# Minibinder replacements against a Halothiobacillus DUF2237 protein

A loop phenylalanine, set among short helices, marked the binding site on the target, a DUF2237 domain-containing protein from Halothiobacillus.

Target sequence: MRDVFRTRLARAALGIFGICILMGANRAMSAEPIIQPIDPPDLNSSAAYEQNLYGRPLQACSKDLHAGADRSGYCRLSIADLGVHGVCAQMTEAFLSYTLSQGNDLITPRPDFRFPGLKPGDFWCVCAGRWQQALDAGVAPPVNPEATSYGVLATLFASDLNRHLIRPSQVPPSGEPKQ

Starting minibinder, 94 residues: NIPLNMDLKDIKKVYKELKAQVEAYENEEDSEEVEEDKEEAKLLVEQIKAYIKALKKKKDDGEEDSAAAKQLRYQANVLLAQLNRLLKRIKRRK

Folding the sequences together gives this model.
Amino acid sequence: MRDVFRTRLARAALGIFGICILMGANRAMSAEPIIQPIDPPDLNSSAAYEQNLYGRPLQACSKDLHAGADRSGYCRLSIADLGVHGVCAQMTEAFLSYTLSQGNDLITPRPDFRFPGLKPGDFWCVCAGRWQQALDAGVAPPVNPEATSYGVLATLFASDLNRHLIRPSQVPPSGEPKQ
Amino acid sequence: NIPLNMDLKDIKKVYKELKAQVEAYENEEDSEEVEEDKEEAKLLVEQIKAYIKALKKKKDDGEEDSAAAKQLRYQANVLLAQLNRLLKRIKRRK
């Protein structure tokens, strides 16, 4: 029965008029699947906004930690920056340990680079290549699709990301950074 | 190895090549994992087609060098890169 629930839930999340995700305390559902719109966005302004994985305006990843290459709290990519730090991921002990073993030390603070050192539960802008590496090793951290840049799709598959979306109840409240 | 700075002419050329590969797999029965990849590939073909249409309109309107046209080309190139990687994965998994 539990395996059936897992399969039905994933299908309903791709779904349709899926009924029901009425599993009591299991209302902490998977995030909306990444279903890329067929039609391109209407870019009539001289300044296009940066898109997330849903094709909507990119949301903040972590303002408290000043995430992102520009330390703005956003996982922004310029048109010239091809997927470098575009994945907004929730740190896990497994990912932090694994990526350290691969030469990516996200734990040690580096004040000269405005890097605070990360702990499990922190949200951070991870390089798409490092996220793929962790995926191949079975330790990919959960991804916030509203705060992850569209440009990461140059190196990552939407189907892989869809299997690792953060649950909505674990996303920090937007709009007010910690002081 | 898809460049992310291709112009409309090269985008169309690569699109036709990759679309033909997607079509070659359509009637083959494969594992559930490969069939999921094939469905994703078909969606990418339709998305890229829509981007090419939008880019042709920008060119016809004399807006080929606009910021909007540059961003549409970038996004089309991202989708082509994703499709190319997906087709390589399909071939590897078959």

The binder's third helix ran from target Leu43 past Tyr150 to that phenylalanine, Phe157, while its second helix reached target Ile38, Pro40 and Ser159. All structures and outcomes here were computed, not measured. Each mutant was made from the working design, meaning the best one so far.

## 1. A67L and L86V

This mutant was expected to bind far less avidly than the starting design. In the binder's third helix, Ala67 had grazed target Ser46 and Leu86 had rested against target Phe157. Valine may have fallen short of the ring, or the new leucine may have crowded its surroundings.

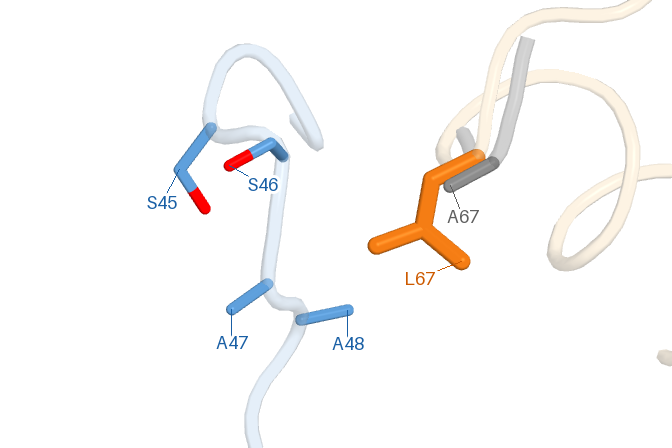
A67L near target Ser46 and Ala47, with the old side chain gray, the new one orange and target residues blue. Dashes in these pictures mark polar contacts in a single prediction; some don't hold up in repeat predictions, and the text doesn't count them.

## 2. E40T and Q71W

In the model, E40T and Q71W made the binder less sticky toward the target. Glu40, in the binder's second helix, had hydrogen-bonded to target Ser159, and Gln71, in the third, had lain against target Leu43. No reliable complex emerged, so threonine's short reach and tryptophan's bulk remained only possible causes.

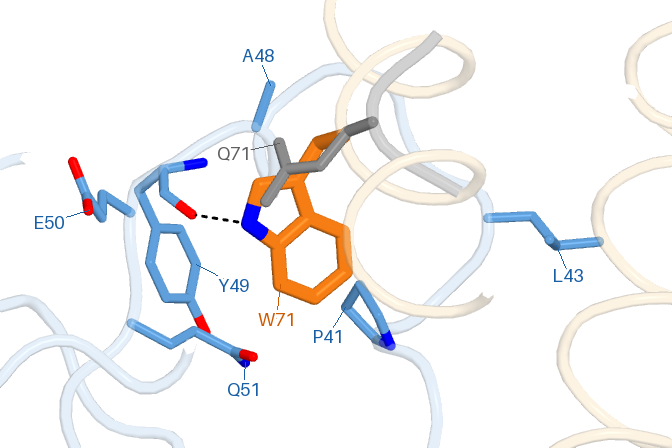
Q71W with target Leu43, Tyr49 and Gln51.

## 3. E40L and V78L

As a result of E40L and V78L, predicted affinity fell sharply. Leucine could not reproduce binder Glu40's hydrogen bond to target Ser159. Binder Val78, midway along the third helix, had nestled among target Tyr150, Leu153 and Ala154, where a longer side chain may not have fitted.

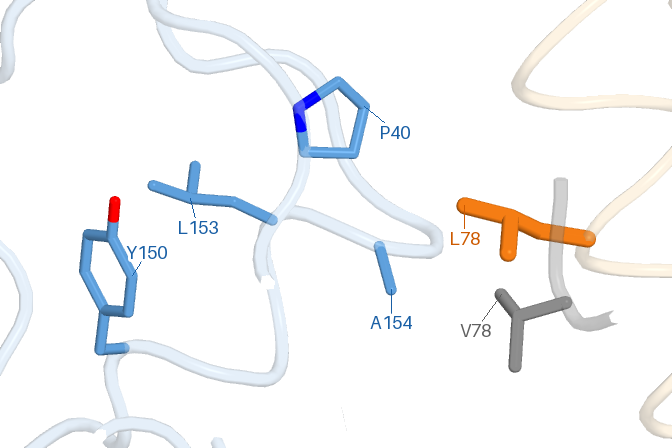
V78L with target Tyr150, Leu153 and Ala154.

## 4. R89E

The R89E mutant was predicted to bind much less avidly than the working design. Arg89, late in the binder's third helix, had leaned on target Phe157 and formed a salt bridge with target Asp160. Glutamate probably turned that attraction into repulsion while covering less of the ring.

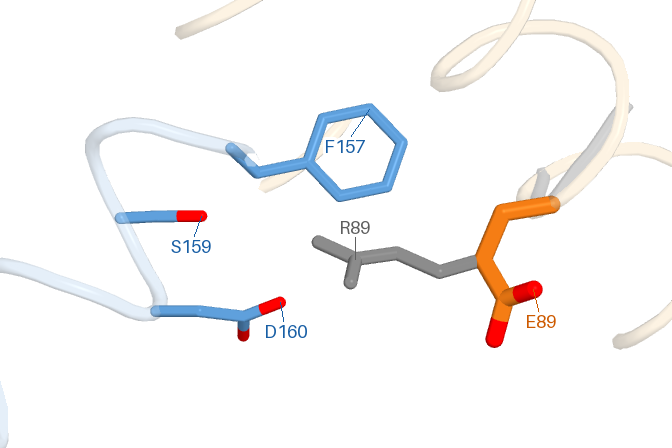
R89E with target Phe157, Ser159 and Asp160.

## 5. Q47R and Q82E

Together, Q47R and Q82E left the modelled binder far less sticky. In the binder's second helix, Gln47 had touched target Ile38 and hydrogen-bonded to the backbone of target Pro37. In the third, Gln82 had contacted target Leu153 and Phe157 and bonded to the backbone of target Leu156. Glutamate cannot donate a hydrogen bond to a backbone carbonyl, a plausible cause, although the arginine may have contributed.

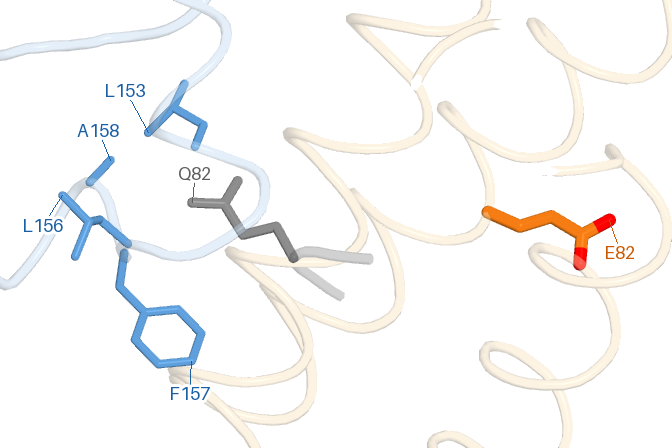
Q82E with target Leu153, Leu156 and Phe157.

## 6. R85D

With R85D, computed affinity dropped steeply. Binder Arg85 had stretched from the third helix across target Thr155 and Phe157, hydrogen-bonding to the threonine's backbone. Aspartate probably lacked the length to cover this patch and brought a charge close to the nonpolar ring.

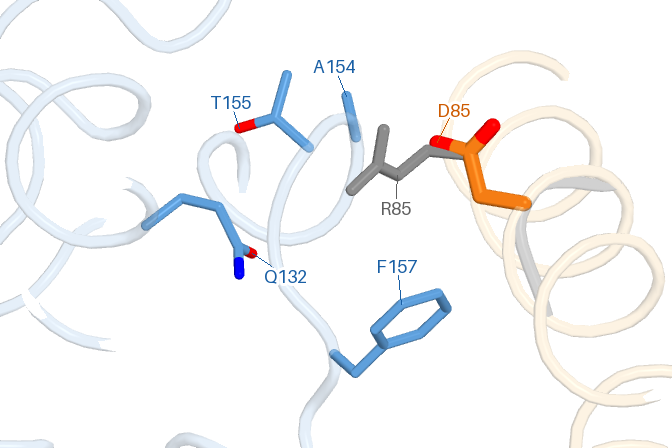
R85D with target Thr155 and Phe157.

## 7. R89N

The R89N mutant was expected to bind less avidly than the working design. Asparagine was presumably too short to match binder Arg89's contact with target Phe157, and it could not form a salt bridge with target Asp160. The setback was milder than with glutamate, consistent with removing a favorable charge costing less than reversing it.

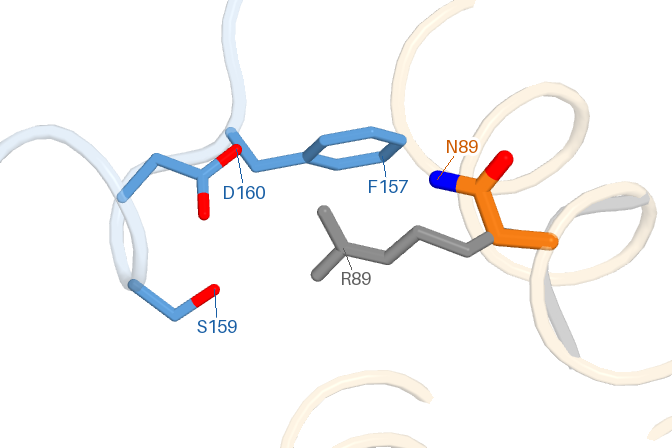
R89N with target Phe157 and Asp160.

## 8. R85I and R89Y

In the prediction, R85I and R89Y rendered the binder much less sticky. Both binder arginines had lain against target Phe157. The new side chains offered nonpolar surface but no partner for target Asp160, and their stiffer shapes may have suited the loop poorly.

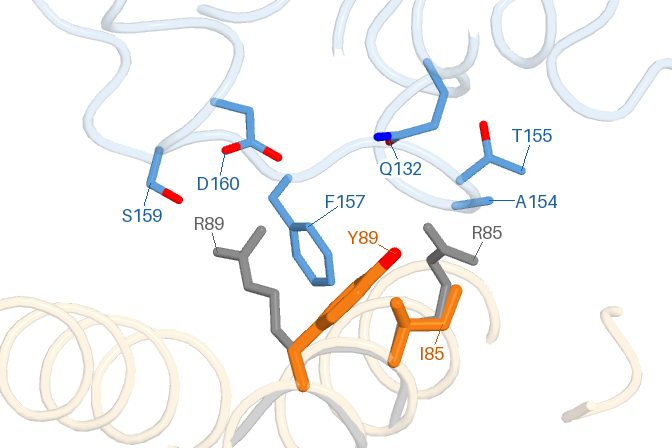
R85I and R89Y with target Thr155, Phe157 and Asp160.

## 9. Y51K

As a result of Y51K, predicted affinity increased, and this mutant became the working design. Tyr51, in the binder's second helix, had rested on target Pro40, whereas lysine only brushed target Tyr150. The binder shifted: its Gln71 met target Gln51, its Gln82 gained a hydrogen bond to the backbone of target Leu153, and its Gln47 left target Ile38. The benefit probably came from this reseating more than from lysine's own contact.

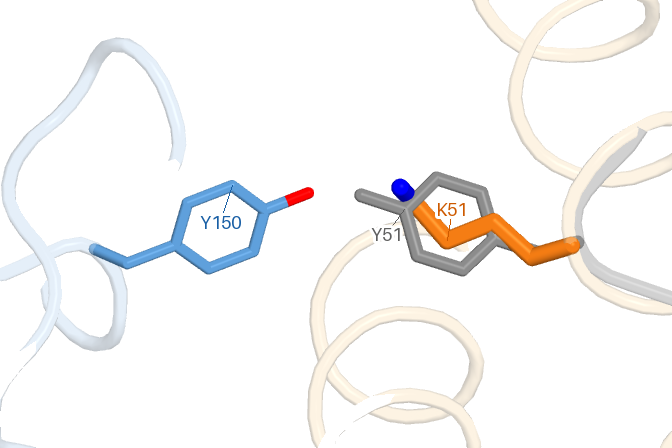
Y51K with target Tyr150.

## 10. E35Y and Y74V

This mutant was predicted to bind far less avidly than the working design. Glu35, in the binder's second helix, had no lasting target contact, and Tyr74, in the third, had only skimmed target Gly151. Such sparse contacts did not explain so large a loss.

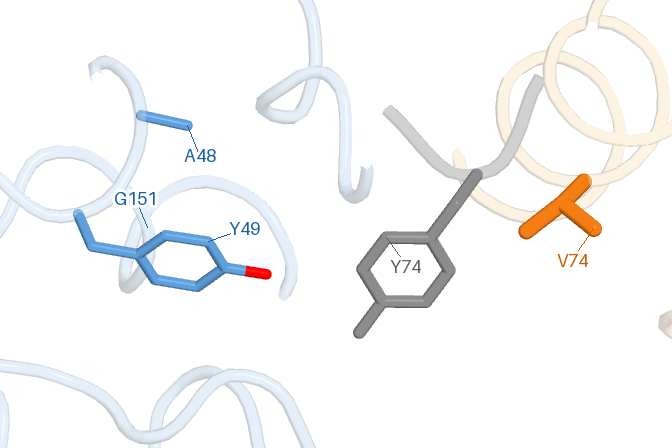
Y74V with target Ala48, Tyr49 and Gly151.

## 11. E35D and L79Y

E35D and L79Y made the binder far less sticky in the model. The first kept the charge at a position with no regular target partner. Binder Leu79, in the third helix, had lightly touched target Tyr150, so crowding by the added ring seemed the likelier cause, though it was not tested alone.

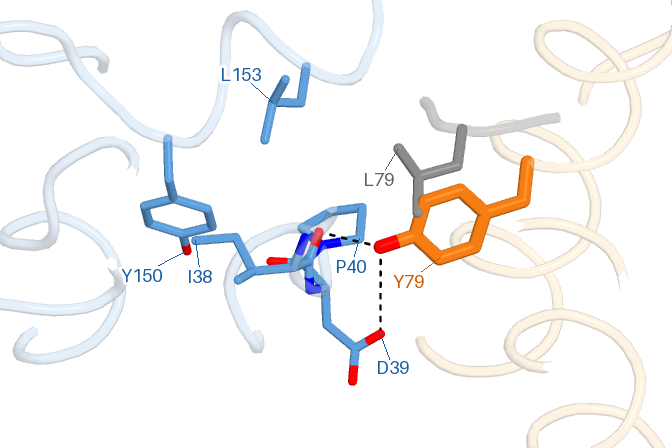
L79Y with target Pro40, Tyr150 and Leu153.

## 12. V78F

Following V78F, computed affinity decreased greatly. Binder Val78 had sat against target Tyr150, Gly151, Leu153 and Ala154, and the mutant had no dependable placement. Taken with the earlier leucine mutant, this suggested a shallow seat with room for only a small nonpolar group.

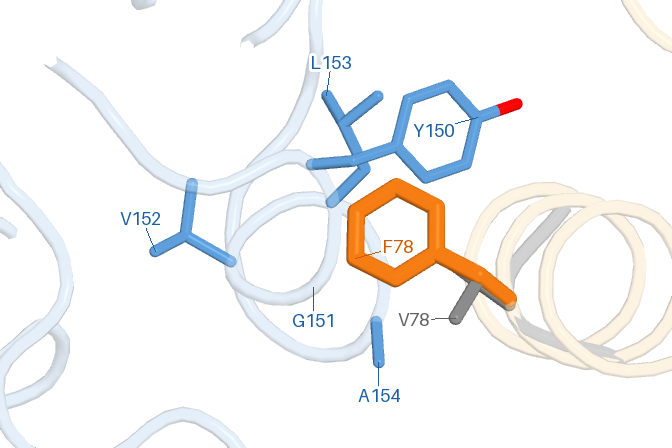
V78F with target Tyr150, Gly151, Leu153 and Ala154.

## 13. L43A and A81I

This mutant was expected to bind more avidly than the working design, and both replacements were carried forward. Binder position 43, in the second helix, made no persistent target contact as leucine or alanine. Binder position 81, in the third, touched target Ala154 before and after. Isoleucine may have buried more nonpolar surface there, but the binder also moved, and neither replacement could be credited alone.

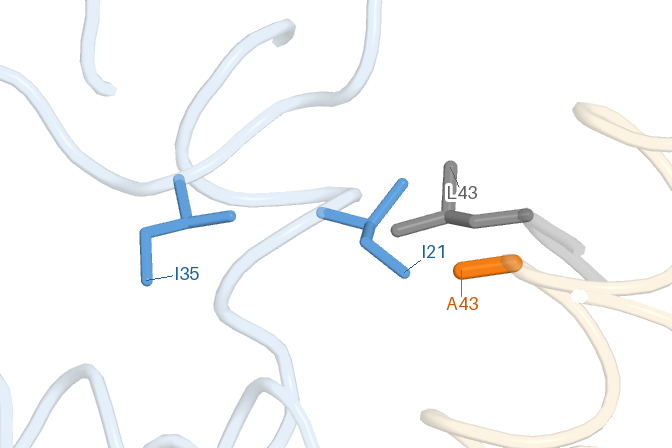
L43A with target Ile21 and Ile35.

## 14. Q82F

In the model, Q82F rendered the binder far less sticky. Binder Gln82 had been hydrogen-bonding to the target backbone at Leu153 and Ala158 while touching target Phe157. A phenyl ring cannot make those bonds and probably left the backbone groups without partners.

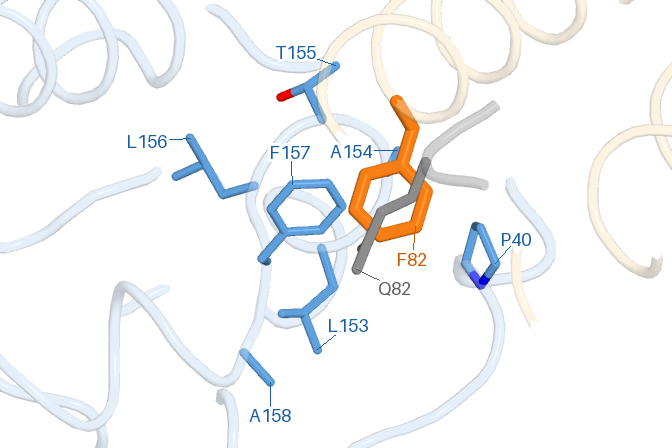
Q82F with target Leu153, Phe157 and Ala158.

## 15. K12F and R85M

With K12F and R85M, predicted affinity rose, and both entered the working design. Binder position 12, in the first helix, had no stable target contact either way. Binder Met85 kept arginine's packing against target Thr155 and Phe157 without its hydrogen bond. The binder resettled, and its Glu40 lost a bond to the backbone of target Ser159. Flexible nonpolar reach therefore seemed sufficient at position 85, although the gain belonged to the pair.

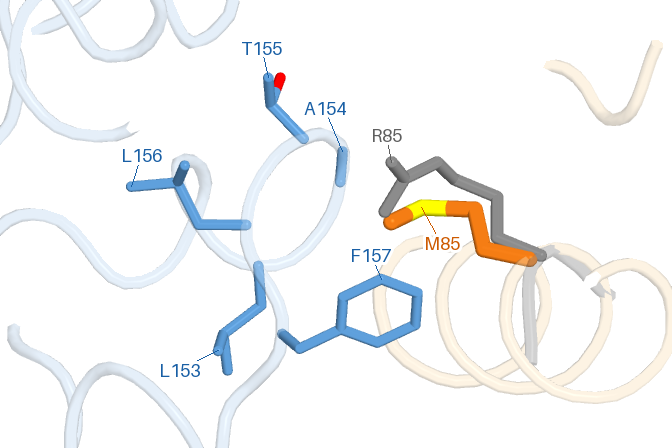
R85M with target Thr155 and Phe157.

## 16. Y74D

The Y74D mutant was predicted to bind much less avidly than the working design. By this stage, binder Tyr74 lay against target Ala48 and Tyr49. A short, charged aspartate probably could not replace the ring on that largely nonpolar surface.

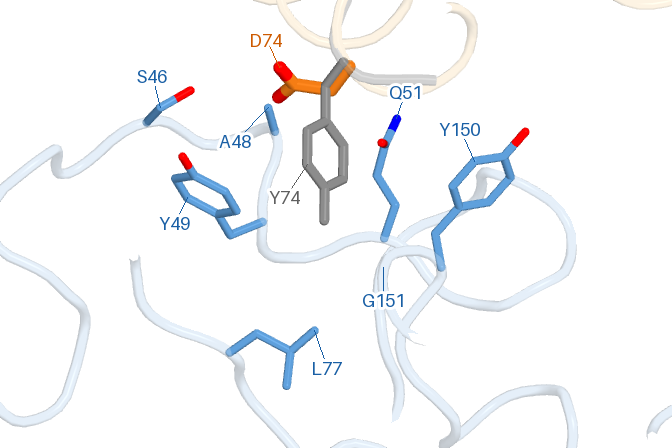
Y74D with target Ala48 and Tyr49.

## 17. K51L and Q82L

K51L and Q82L left the modelled binder far less sticky. Binder Lys51 had only grazed target Tyr150, whereas binder Gln82 had hydrogen-bonded to the target backbone at Leu153, Leu156 and Ala158. Losing the amide was the likelier cause, in keeping with the glutamate and phenylalanine mutants at that position.

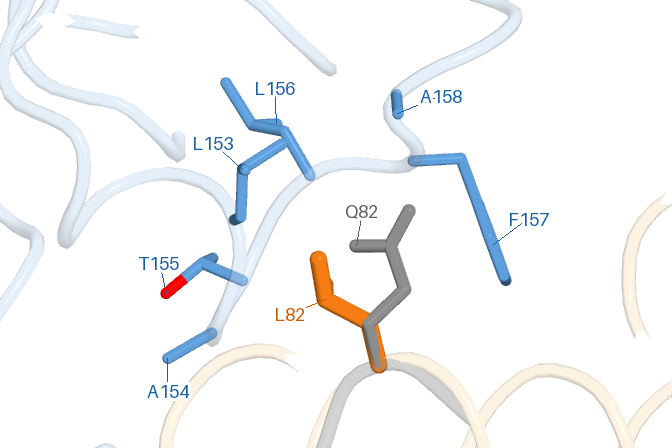
Q82L with target Leu153, Leu156 and Ala158.

## 18. K13S and E64D

As a result of K13S and E64D, computed affinity fell steeply. Neither Lys13, in the binder's first helix, nor Glu64, in a binder loop, had consistently touched the target. The contacts offered no explanation.

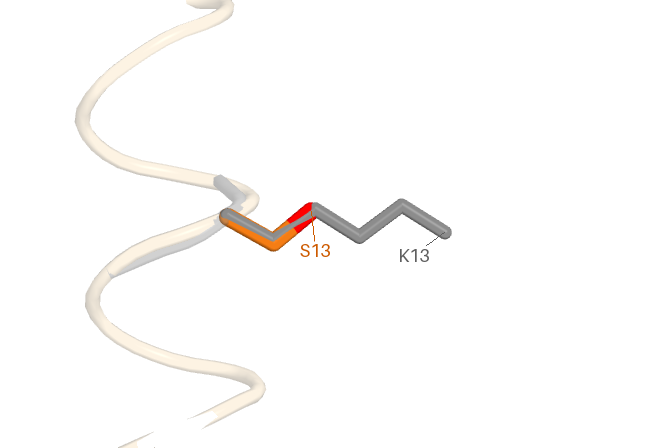
K13S, with no target residue near enough to be drawn.

## The final design and what the target favored

The best design carried K12F, L43A, Y51K, A81I and R85M. It was predicted to bind far better than the start, with a confidently modelled interface.

Final sequence: NIPLNMDLKDIFKVYKELKAQVEAYENEEDSEEVEEDKEEAKALVEQIKAKIKALKKKKDDGEEDSAAAKQLRYQANVLLIQLNMLLKRIKRRK

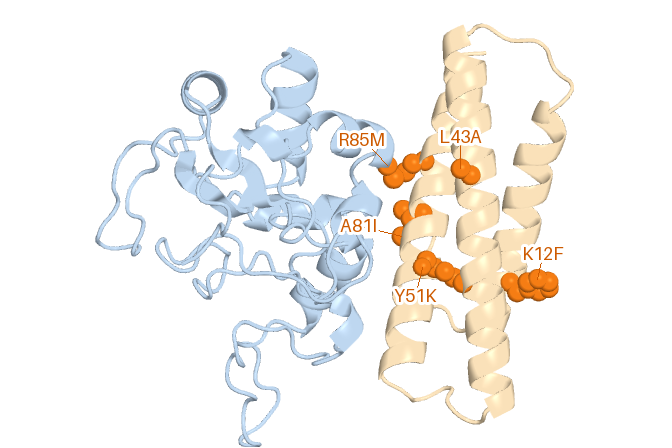
The final complex, with the target pale blue, the binder pale orange and side chains that differ from the start as orange spheres.

The predictions favored an interface carried by the binder's third helix. Its nonpolar face placed aromatic Tyr74 on target Ala48 and Tyr49, compact Val78 on target Tyr150 and Leu153, Leu79 on target Tyr150, and Ile81 on target Ala154. The binder's long Met85, Leu86 and Arg89 side chains gathered around target Phe157. Arginine outperformed its alternatives at 89, although its early salt bridge was not among the final contacts.

The favored polar contacts were the amide of binder Gln82 bonding to the target backbone, binder Gln75 to target Gln51, and binder Glu40 to target Ser159. The predictions argued against enlarging binder Val78, giving up the amide at 82, or placing acidic side chains at binder positions 74, 85 and 89.